The target was a DUF4926 domain-containing protein from Cyanophyceae.

Target sequence: MKTPQLLDTIAIVKPISIDRLSLMESEYEFNGTLPVGLVGTIVNIHEHNREIDYLVEFADSDGCEFAIAYLQASEFITLQYELTAA

Starting nanobody binder, numbered sequentially along the chain: QWQLVESGGGLVQAGGSLRLSCTASGHILRYFTNGWYRQTAGNEREWVAAIAINGRTKYADSVKGRFTISRDNAKNTVYLQMNSLKPEDTAVYYCAAGRYATPTGEEDYDYWGQGTPVTVSS

A model of the two together, with the target as the first chain:
């Protein structure tokens, strides 16, 4: 498994609580969690006190971003498929 | 090294305006919640305003309608525009940056500037 990188596509493997999210629409009330398997994209990598956090943008089925959150590597898996051009 | 630097403080008459700036080096402020706090001598640090990662803004009741927080991504800078200043706005103003999407207290901010003093004379 490779270290998560900028622009990697990921899926969460733990539910992510509402209080960890920044929602894109002010009228949304999100009483709950983002579900396991939800797909997002890494847009920032932040290291502080030797811990690494990943800023992930989540999009709906139409590709519209609706939430953003910092996640630890243990909270997701990378889905990136690497194509090796010959 | 990650660093926040405030500027724009000074002496101003009541009813006047100042714009504070907070510039970051080492990190992109757009990817953090940014906040302004203020502190008077002998008192706890008081929250003033925040701008979330998604751009949503929030203000303390004491400054609503007078202060505006904004962010300029090209300059990696967060601003606090302070209008209709009152003597009770006199304080040292601190810029802060944190990872939490909706910070609820100063312990939610990881990075702090050194502060810029603002004095509002009556």

All structures and effects on binding described here were computed, and are plausible predictions rather than measurements.

## Trial 1: positions 32 and 102

The binder first received p.Phe32Leu + p.Thr102Asn. Phe32, in CDR1, had rested against target His46, whereas Thr102, in CDR3, had no stable partner. The sequence containing both substitutions was predicted to bind more tightly and became the parent sequence. Leu32 only grazed target His46 and Tyr70, but Asn102 hydrogen-bonded to the target backbone at Asp19 and Leu21. The longer reach of its amide offered a likely explanation, although neither substitution was tested alone.

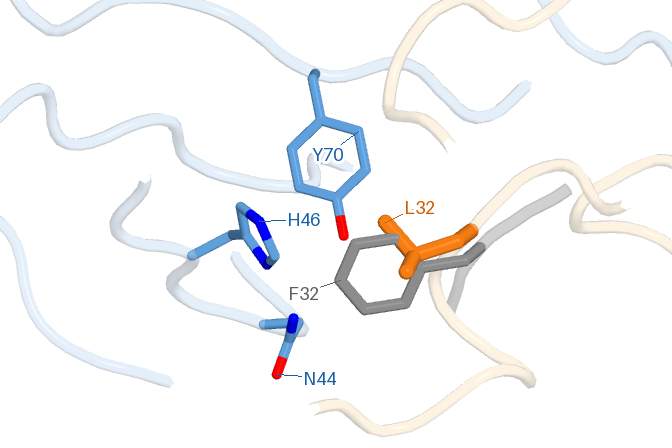
Binder p.Phe32Leu beside target Asn44, His46 and Tyr70, with the old side chain gray, the new one orange and target residues blue. Each close-up shows one of several predicted models, with close polar atoms joined by dashes; the text goes by what most predictions agree on, which may be fewer bonds.

## Trial 2: position 99

The substitution p.Arg99Gly removed a CDR3 side chain that lay against target His46, His48 and Tyr70 and formed a salt bridge with Asp53. If tested, this variant should come out far behind the parent sequence. It could not be placed reliably on the target. Glycine probably left this surface uncovered and made the loop more flexible.

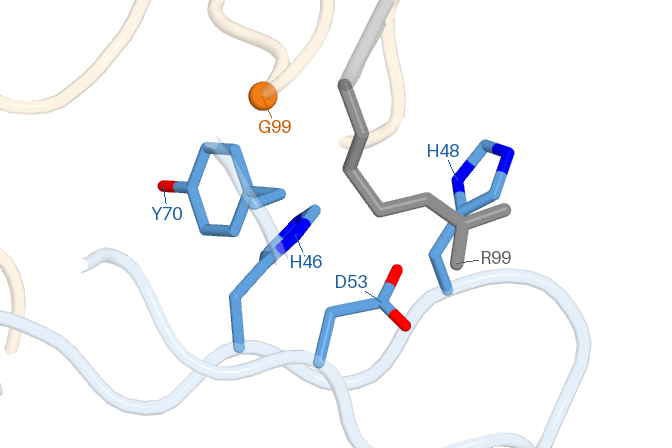
Binder p.Arg99Gly with target His46, His48, Asp53 and Tyr70.

## Trial 3: position 101

In p.Ala101Lys, lysine replaced a CDR3 alanine that sat against target Leu21 and Ser22. Predicted affinity decreased relative to the parent sequence. Lys101 only brushed target Met24, and CDR2 gained contacts along target residues 23 to 25 while its Ile53 lost Ile68 and Tyr70. The long, charged side chain apparently did not fit where the methyl group had been, and shifted the binder.

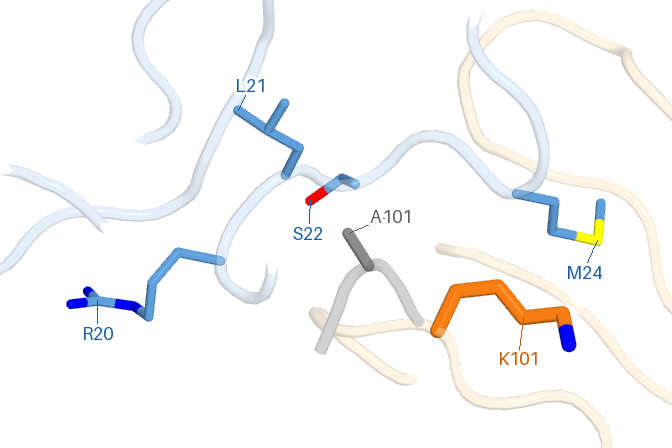
Binder p.Ala101Lys with target Arg20, Leu21, Ser22 and Met24.

## Trial 4: positions 54 and 101

This trial combined p.Asn54Phe + p.Ala101His. Asn54, in CDR2, had touched target Ser22 and Met24 and hydrogen-bonded to the Leu23 backbone, while binder Ala101 adjoined target Leu21 and Ser22. The resulting sequence was predicted to bind more loosely. No dependable binding arrangement emerged. Two new rings may have crowded the same target loop, but their effects could not be separated.

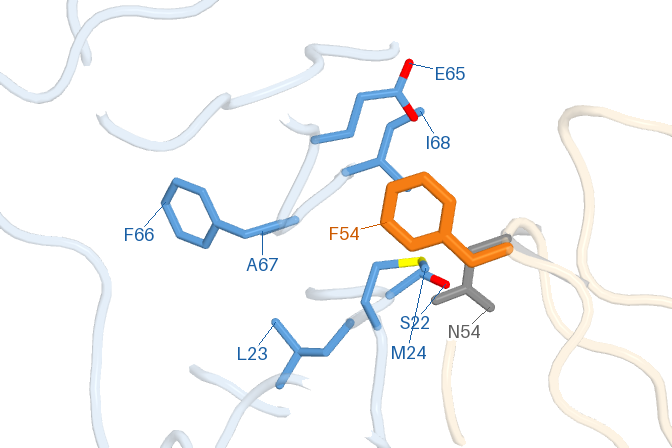
Binder p.Asn54Phe with target Ser22 to Met24 and Glu65 to Ile68.

## Trial 5: position 101

With p.Ala101Trp, an indole replaced the binder methyl group facing target Leu21 and Ser22. In a test, this variant would be expected to fall behind the parent sequence. Trp101 made only glancing contact with target Asp19, Leu21 and Ser22, and binder Asn102 lost both hydrogen bonds to the target backbone. The ring probably held this part of CDR3 away from the target loop.

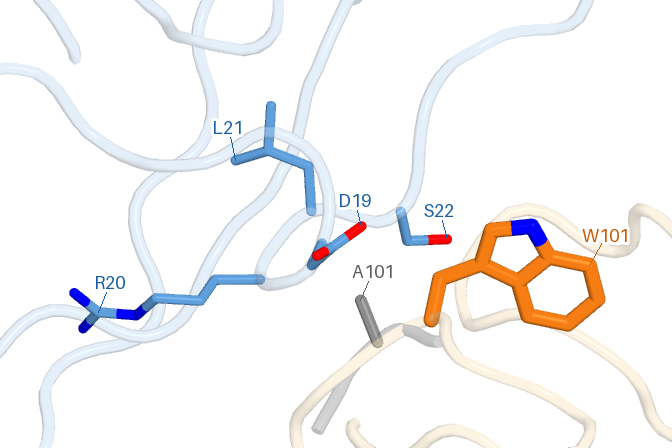
Binder p.Ala101Trp with target Asp19, Arg20, Leu21 and Ser22.

## Trial 6: positions 99 and 101

The pair p.Arg99Val + p.Ala101His replaced both the arginine bridged to target Asp53 and the alanine beside target Leu21 and Ser22. Computed affinity fell sharply relative to the parent sequence. The binder's placement was uncertain, so no new contacts could be assigned. Lost arginine contacts, added bulk at position 101, or both may have been responsible.

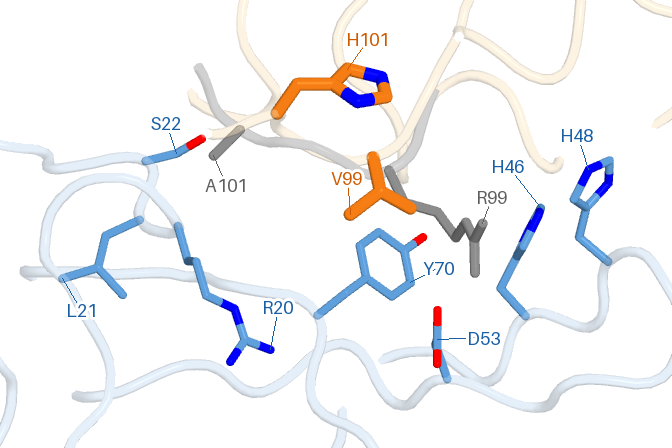
Binder p.Arg99Val + p.Ala101His laid onto the parent's pose, with target Arg20 to Ser22, His46, His48, Asp53 and Tyr70.

## Trial 7: positions 101 and 110

In p.Ala101Met + p.Asp110His, the alanine facing target Leu21 and Ser22 changed together with a CDR3 aspartate that touched target His48. This sequence was predicted to bind far more loosely than the parent sequence. It yielded no trustworthy complex. Methionine may have been too long for the site, and histidine may have suited target His48 less well than a carboxylate had.

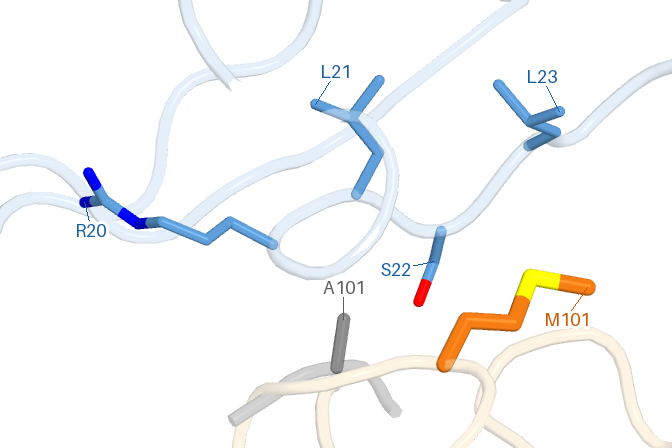
Binder p.Ala101Met with target Arg20, Leu21, Ser22 and Leu23.

## Trial 8: positions 99 and 100

Adjacent CDR3 residues changed in p.Arg99Thr + p.Tyr100Arg. Arg99 had contacted target His46, His48, Asp53 and Tyr70, whereas binder Tyr100 had no persistent contact. If tested, the variant should come out ahead, and it became the parent sequence. Thr99 still lay against target His46 and Tyr70, and binder Arg100 remained unengaged, so the salt bridge was dispensable in this setting. Threonine may have supplied compact packing while Arg100 preserved the loop's charge, but the contacts did not explain the gain or assign it to either substitution.

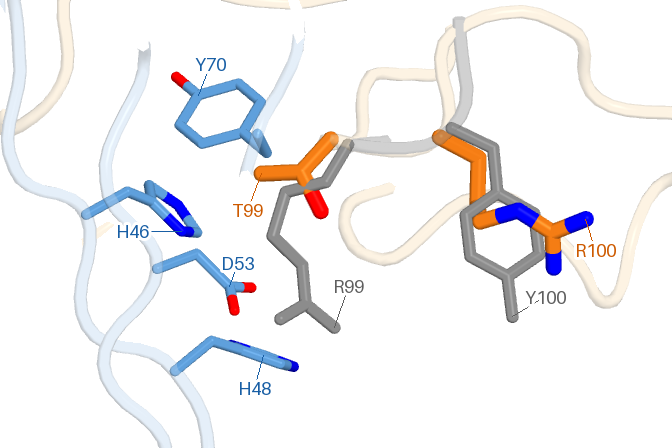
Binder p.Arg99Thr + p.Tyr100Arg with target His46, His48, Asp53 and Tyr70.

## Trial 9: positions 102 and 111

The pair p.Asn102His + p.Tyr111Leu altered two hydrogen-bonding CDR3 residues. Asn102 had engaged the target backbone at Asp19 and Leu21, and Tyr111 had both bonded to and leaned against target His46 and His48. Predicted affinity decreased greatly, and the binder found no well-defined position. Leucine lacks tyrosine's ring and hydroxyl, and histidine differs from asparagine in bonding geometry, so either attachment, or both, may have been lost.

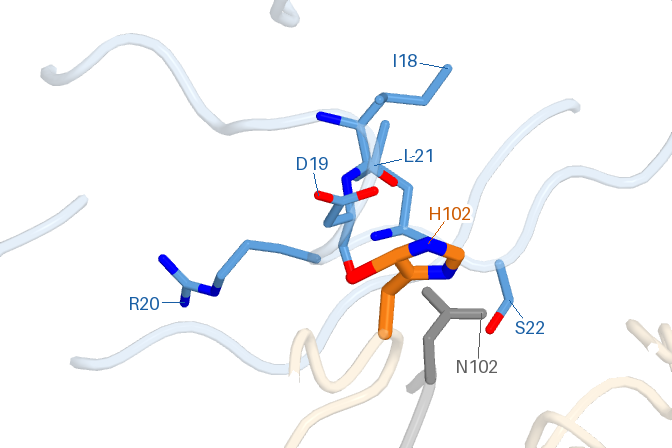
Binder p.Asn102His with the target stretch from Ile18 to Ser22.

## Trial 10: position 53

The substitution p.Ile53Val shortened a CDR2 side chain nestled against target Leu55, Ile68 and Tyr70. The sequence containing it was predicted to bind much more loosely. No reliable complex was available to explain so large an effect from one carbon, although this hydrophobic patch may have required the full reach of isoleucine.

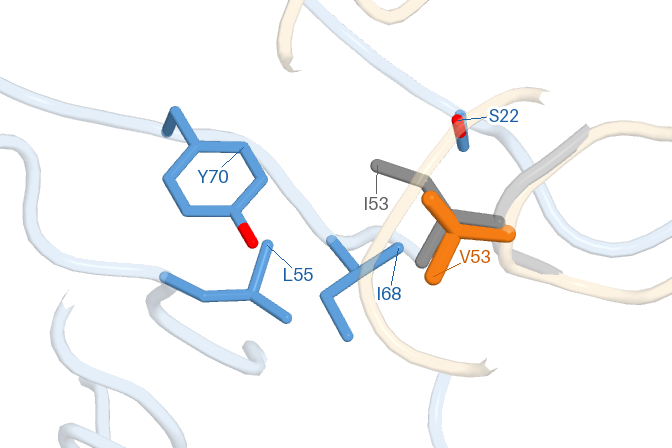
Binder p.Ile53Val laid onto the parent's pose, with target Ser22, Leu55, Ile68 and Tyr70.

## Trial 11: positions 56 and 101

This trial introduced p.Arg56Lys + p.Ala101Leu. Arg56, in CDR2, had skimmed target Leu23 to Ser26, and binder Ala101 had touched target Leu21. On testing, the variant should trail the parent sequence by a wide margin. Its contacts could not be established. Because lysine kept the charge at a lightly engaged position, crowding by leucine seemed the likelier cause, though it was not isolated.

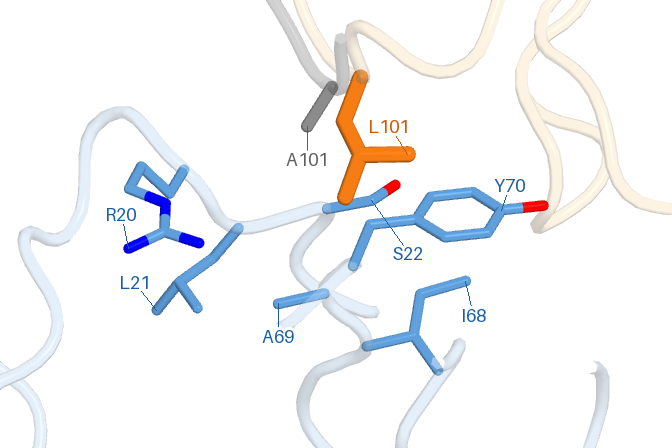
Binder p.Ala101Leu with target Arg20 to Ser22 and Ile68 to Tyr70.

## Trial 12: position 54

In p.Asn54Leu, a nonpolar side chain replaced the CDR2 amide that touched target Ser22 and Met24 and bonded to the Leu23 backbone. Predicted affinity increased greatly, and the variant became the parent sequence. Leu54 packed against target Ser22, Leu23, Met24, Glu65, Ala67 and Ile68, and its backbone hydrogen-bonded to Ser22. Elsewhere, binder Ala101 gained target Arg20, and binder Ile53 lost target Leu55. Leucine probably filled a largely nonpolar recess between the target's loop and strand, outweighing the lost bond to Leu23.

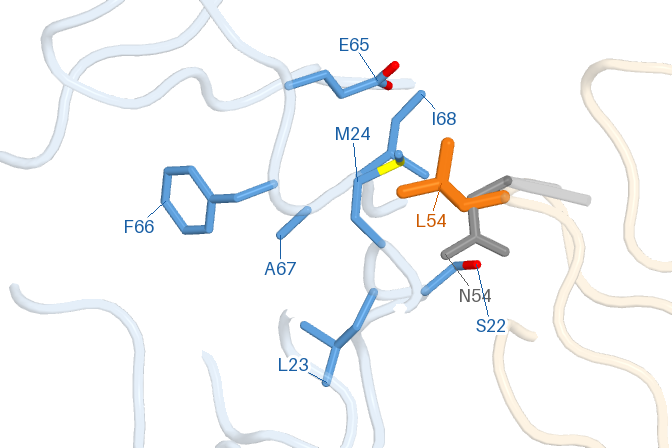
Binder p.Asn54Leu with target Ser22 to Met24 and Glu65 to Ile68.

## Trial 13: position 54

The substitution p.Leu54Glu put a carboxylate where leucine had spanned the target from Ser22 and Met24 across to Ala67 and Ile68. This sequence was predicted to bind far more loosely. Glu54 kept the backbone hydrogen bond and the contacts with target Ser22 to Met24, but lost Glu65, Ala67 and Ile68. The cost of burying a charge, perhaps with repulsion from target Glu65, probably kept it out of the recess.

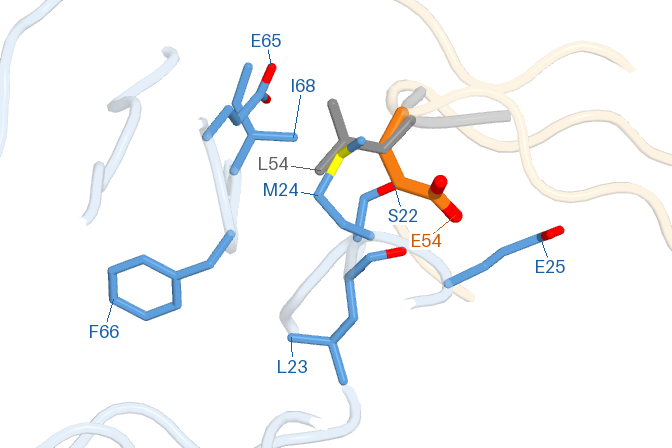
Binder p.Leu54Glu with target Ser22 to Glu25, Glu65, Phe66 and Ile68.

## Trial 14: position 99

With p.Thr99Phe, an aromatic ring replaced the threonine lying against target His46 and Tyr70. If tested, this variant should finish well behind the parent sequence. Phe99 retained both partners, but binder Tyr111 lost its packing against target His46 and His48 and its hydrogen bond to His48. The ring appeared to displace a useful neighbor without adding partners of its own.

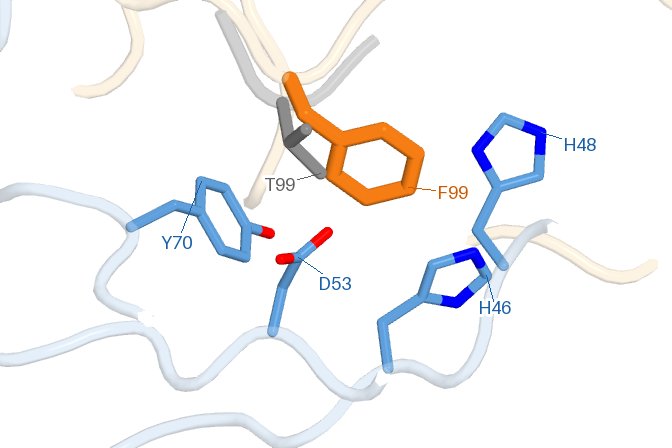
Binder p.Thr99Phe with target His46, His48, Asp53 and Tyr70.

## Trial 15: position 56

The substitution p.Arg56Tyr changed a CDR2 arginine that now rested on target Tyr28. Modelled affinity decreased relative to the parent sequence. Tyr56 met target Ser26 instead, and binder Ala101 exchanged target Arg20 for Ser22. A rigid ring may have been less able than the long, flexible arginine to reach Tyr28.

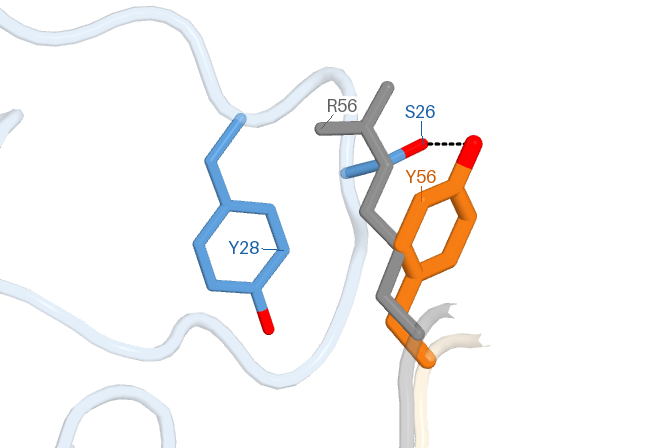
Binder p.Arg56Tyr with target Ser26 and Tyr28.

## Trial 16: positions 52 and 101

Two binder alanines were enlarged in p.Ala52Leu + p.Ala101Val. The first, in CDR2, had grazed target Ser22, and the second had contacted target Arg20 and Leu21. The resulting sequence was expected to bind much more loosely. Both positions kept their partners, but binder Leu54 lost its backbone bond to target Ser22 and its contact with Glu65. Extra volume at either site may have partly unseated Leu54.

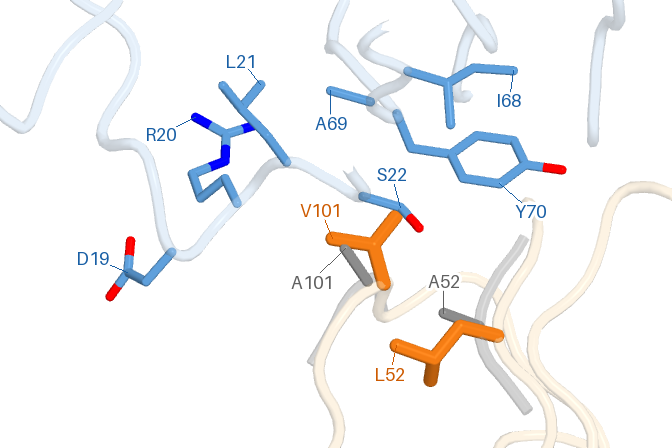
Binder p.Ala52Leu + p.Ala101Val with target Asp19 to Ser22 and Ile68 to Tyr70.

## Trial 17: position 99

In p.Thr99Lys, a long, positively charged side chain replaced the threonine touching target His46 and Tyr70. A test should place this variant behind the parent sequence. Lys99 formed a salt bridge with target Asp53 and kept Tyr70 but lost His46, while binder Ala101 lost target Arg20. The ion pair, which must compete with water, apparently did not repay the lost packing.

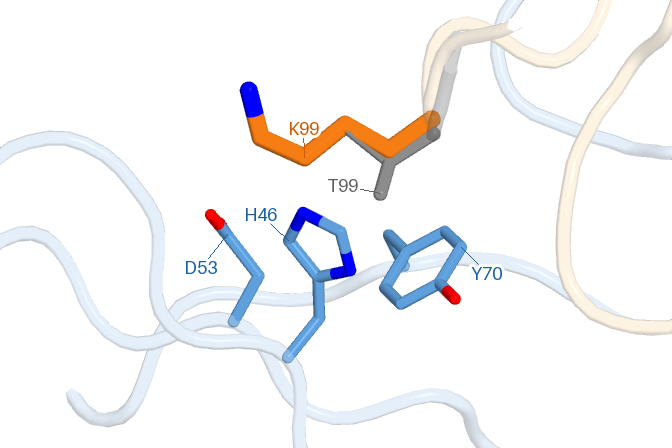
Binder p.Thr99Lys with target His46, Asp53 and Tyr70.

## Trial 18: positions 31 and 56

This trial combined p.Tyr31Gln + p.Arg56Leu. Tyr31, in CDR1, had lain against target Asn44 and Leu55, with its backbone bonded to Tyr70, and binder Arg56 had touched target Tyr28. Predicted affinity decreased relative to the parent sequence. Gln31 preserved tyrosine's contacts and added a hydrogen bond to target Asn44, and binder Leu32 gained target Tyr70, but Leu56 had no lasting partner. Losing the Tyr28 contact or the aromatic surface at position 31 may have outweighed these additions.

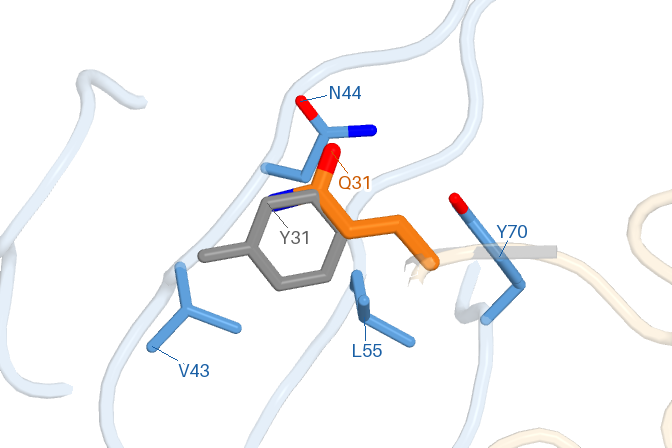
Binder p.Tyr31Gln with target Val43, Asn44, Leu55 and Tyr70.

## The resulting design and the target's preferences

The best design was that of trial 12, which carried p.Phe32Leu + p.Asn54Leu + p.Arg99Thr + p.Tyr100Arg + p.Thr102Asn. It was predicted to bind far more tightly than the starting nanobody, and its interface was modelled with confidence.

Final binder sequence: QWQLVESGGGLVQAGGSLRLSCTASGHILRYLTNGWYRQTAGNEREWVAAIAILGRTKYADSVKGRFTISRDNAKNTVYLQMNSLKPEDTAVYYCAAGTRANPTGEEDYDYWGQGTPVTVSS

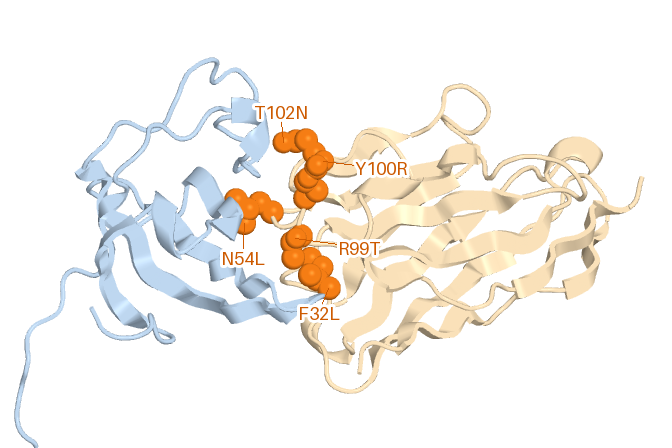
The whole final complex, with the target pale blue, the binder pale orange and side chains that differ from the start as orange spheres.

In CDR2, the predictions favored closely fitting aliphatic side chains: isoleucine at position 53 against target Ile68 and Tyr70, and leucine at 54 between the target's Ser22 to Met24 loop and its Glu65 to Ile68 segment. Leu54 gave the only gain traceable to a single substitution. Arginine was preferred at binder position 56, where it reached target Tyr28. In CDR1, Tyr31 covered target Asn44 and Leu55, although it was never varied alone.

In CDR3, the predictions favored a compact threonine at 99 against target His46 and Tyr70, alanine at 101 beside target Arg20 and Leu21, and asparagine at 102 to bond with the target backbone. The support for Thr99 was shared with Arg100, and that for Asn102 with Leu32. Binder Asp110 and Tyr111 completed the interface at target His48, with the tyrosine also engaging His46.

The changes to avoid, on these predictions, were shortening Ile53, placing a negative charge at 54, putting glycine, phenylalanine or lysine at 99, and enlarging Ala101. Overall, the modelled target favored side chains that filled the available space while leaving their neighbors' contacts intact, and an extra salt bridge or hydrogen bond was not sufficient by itself.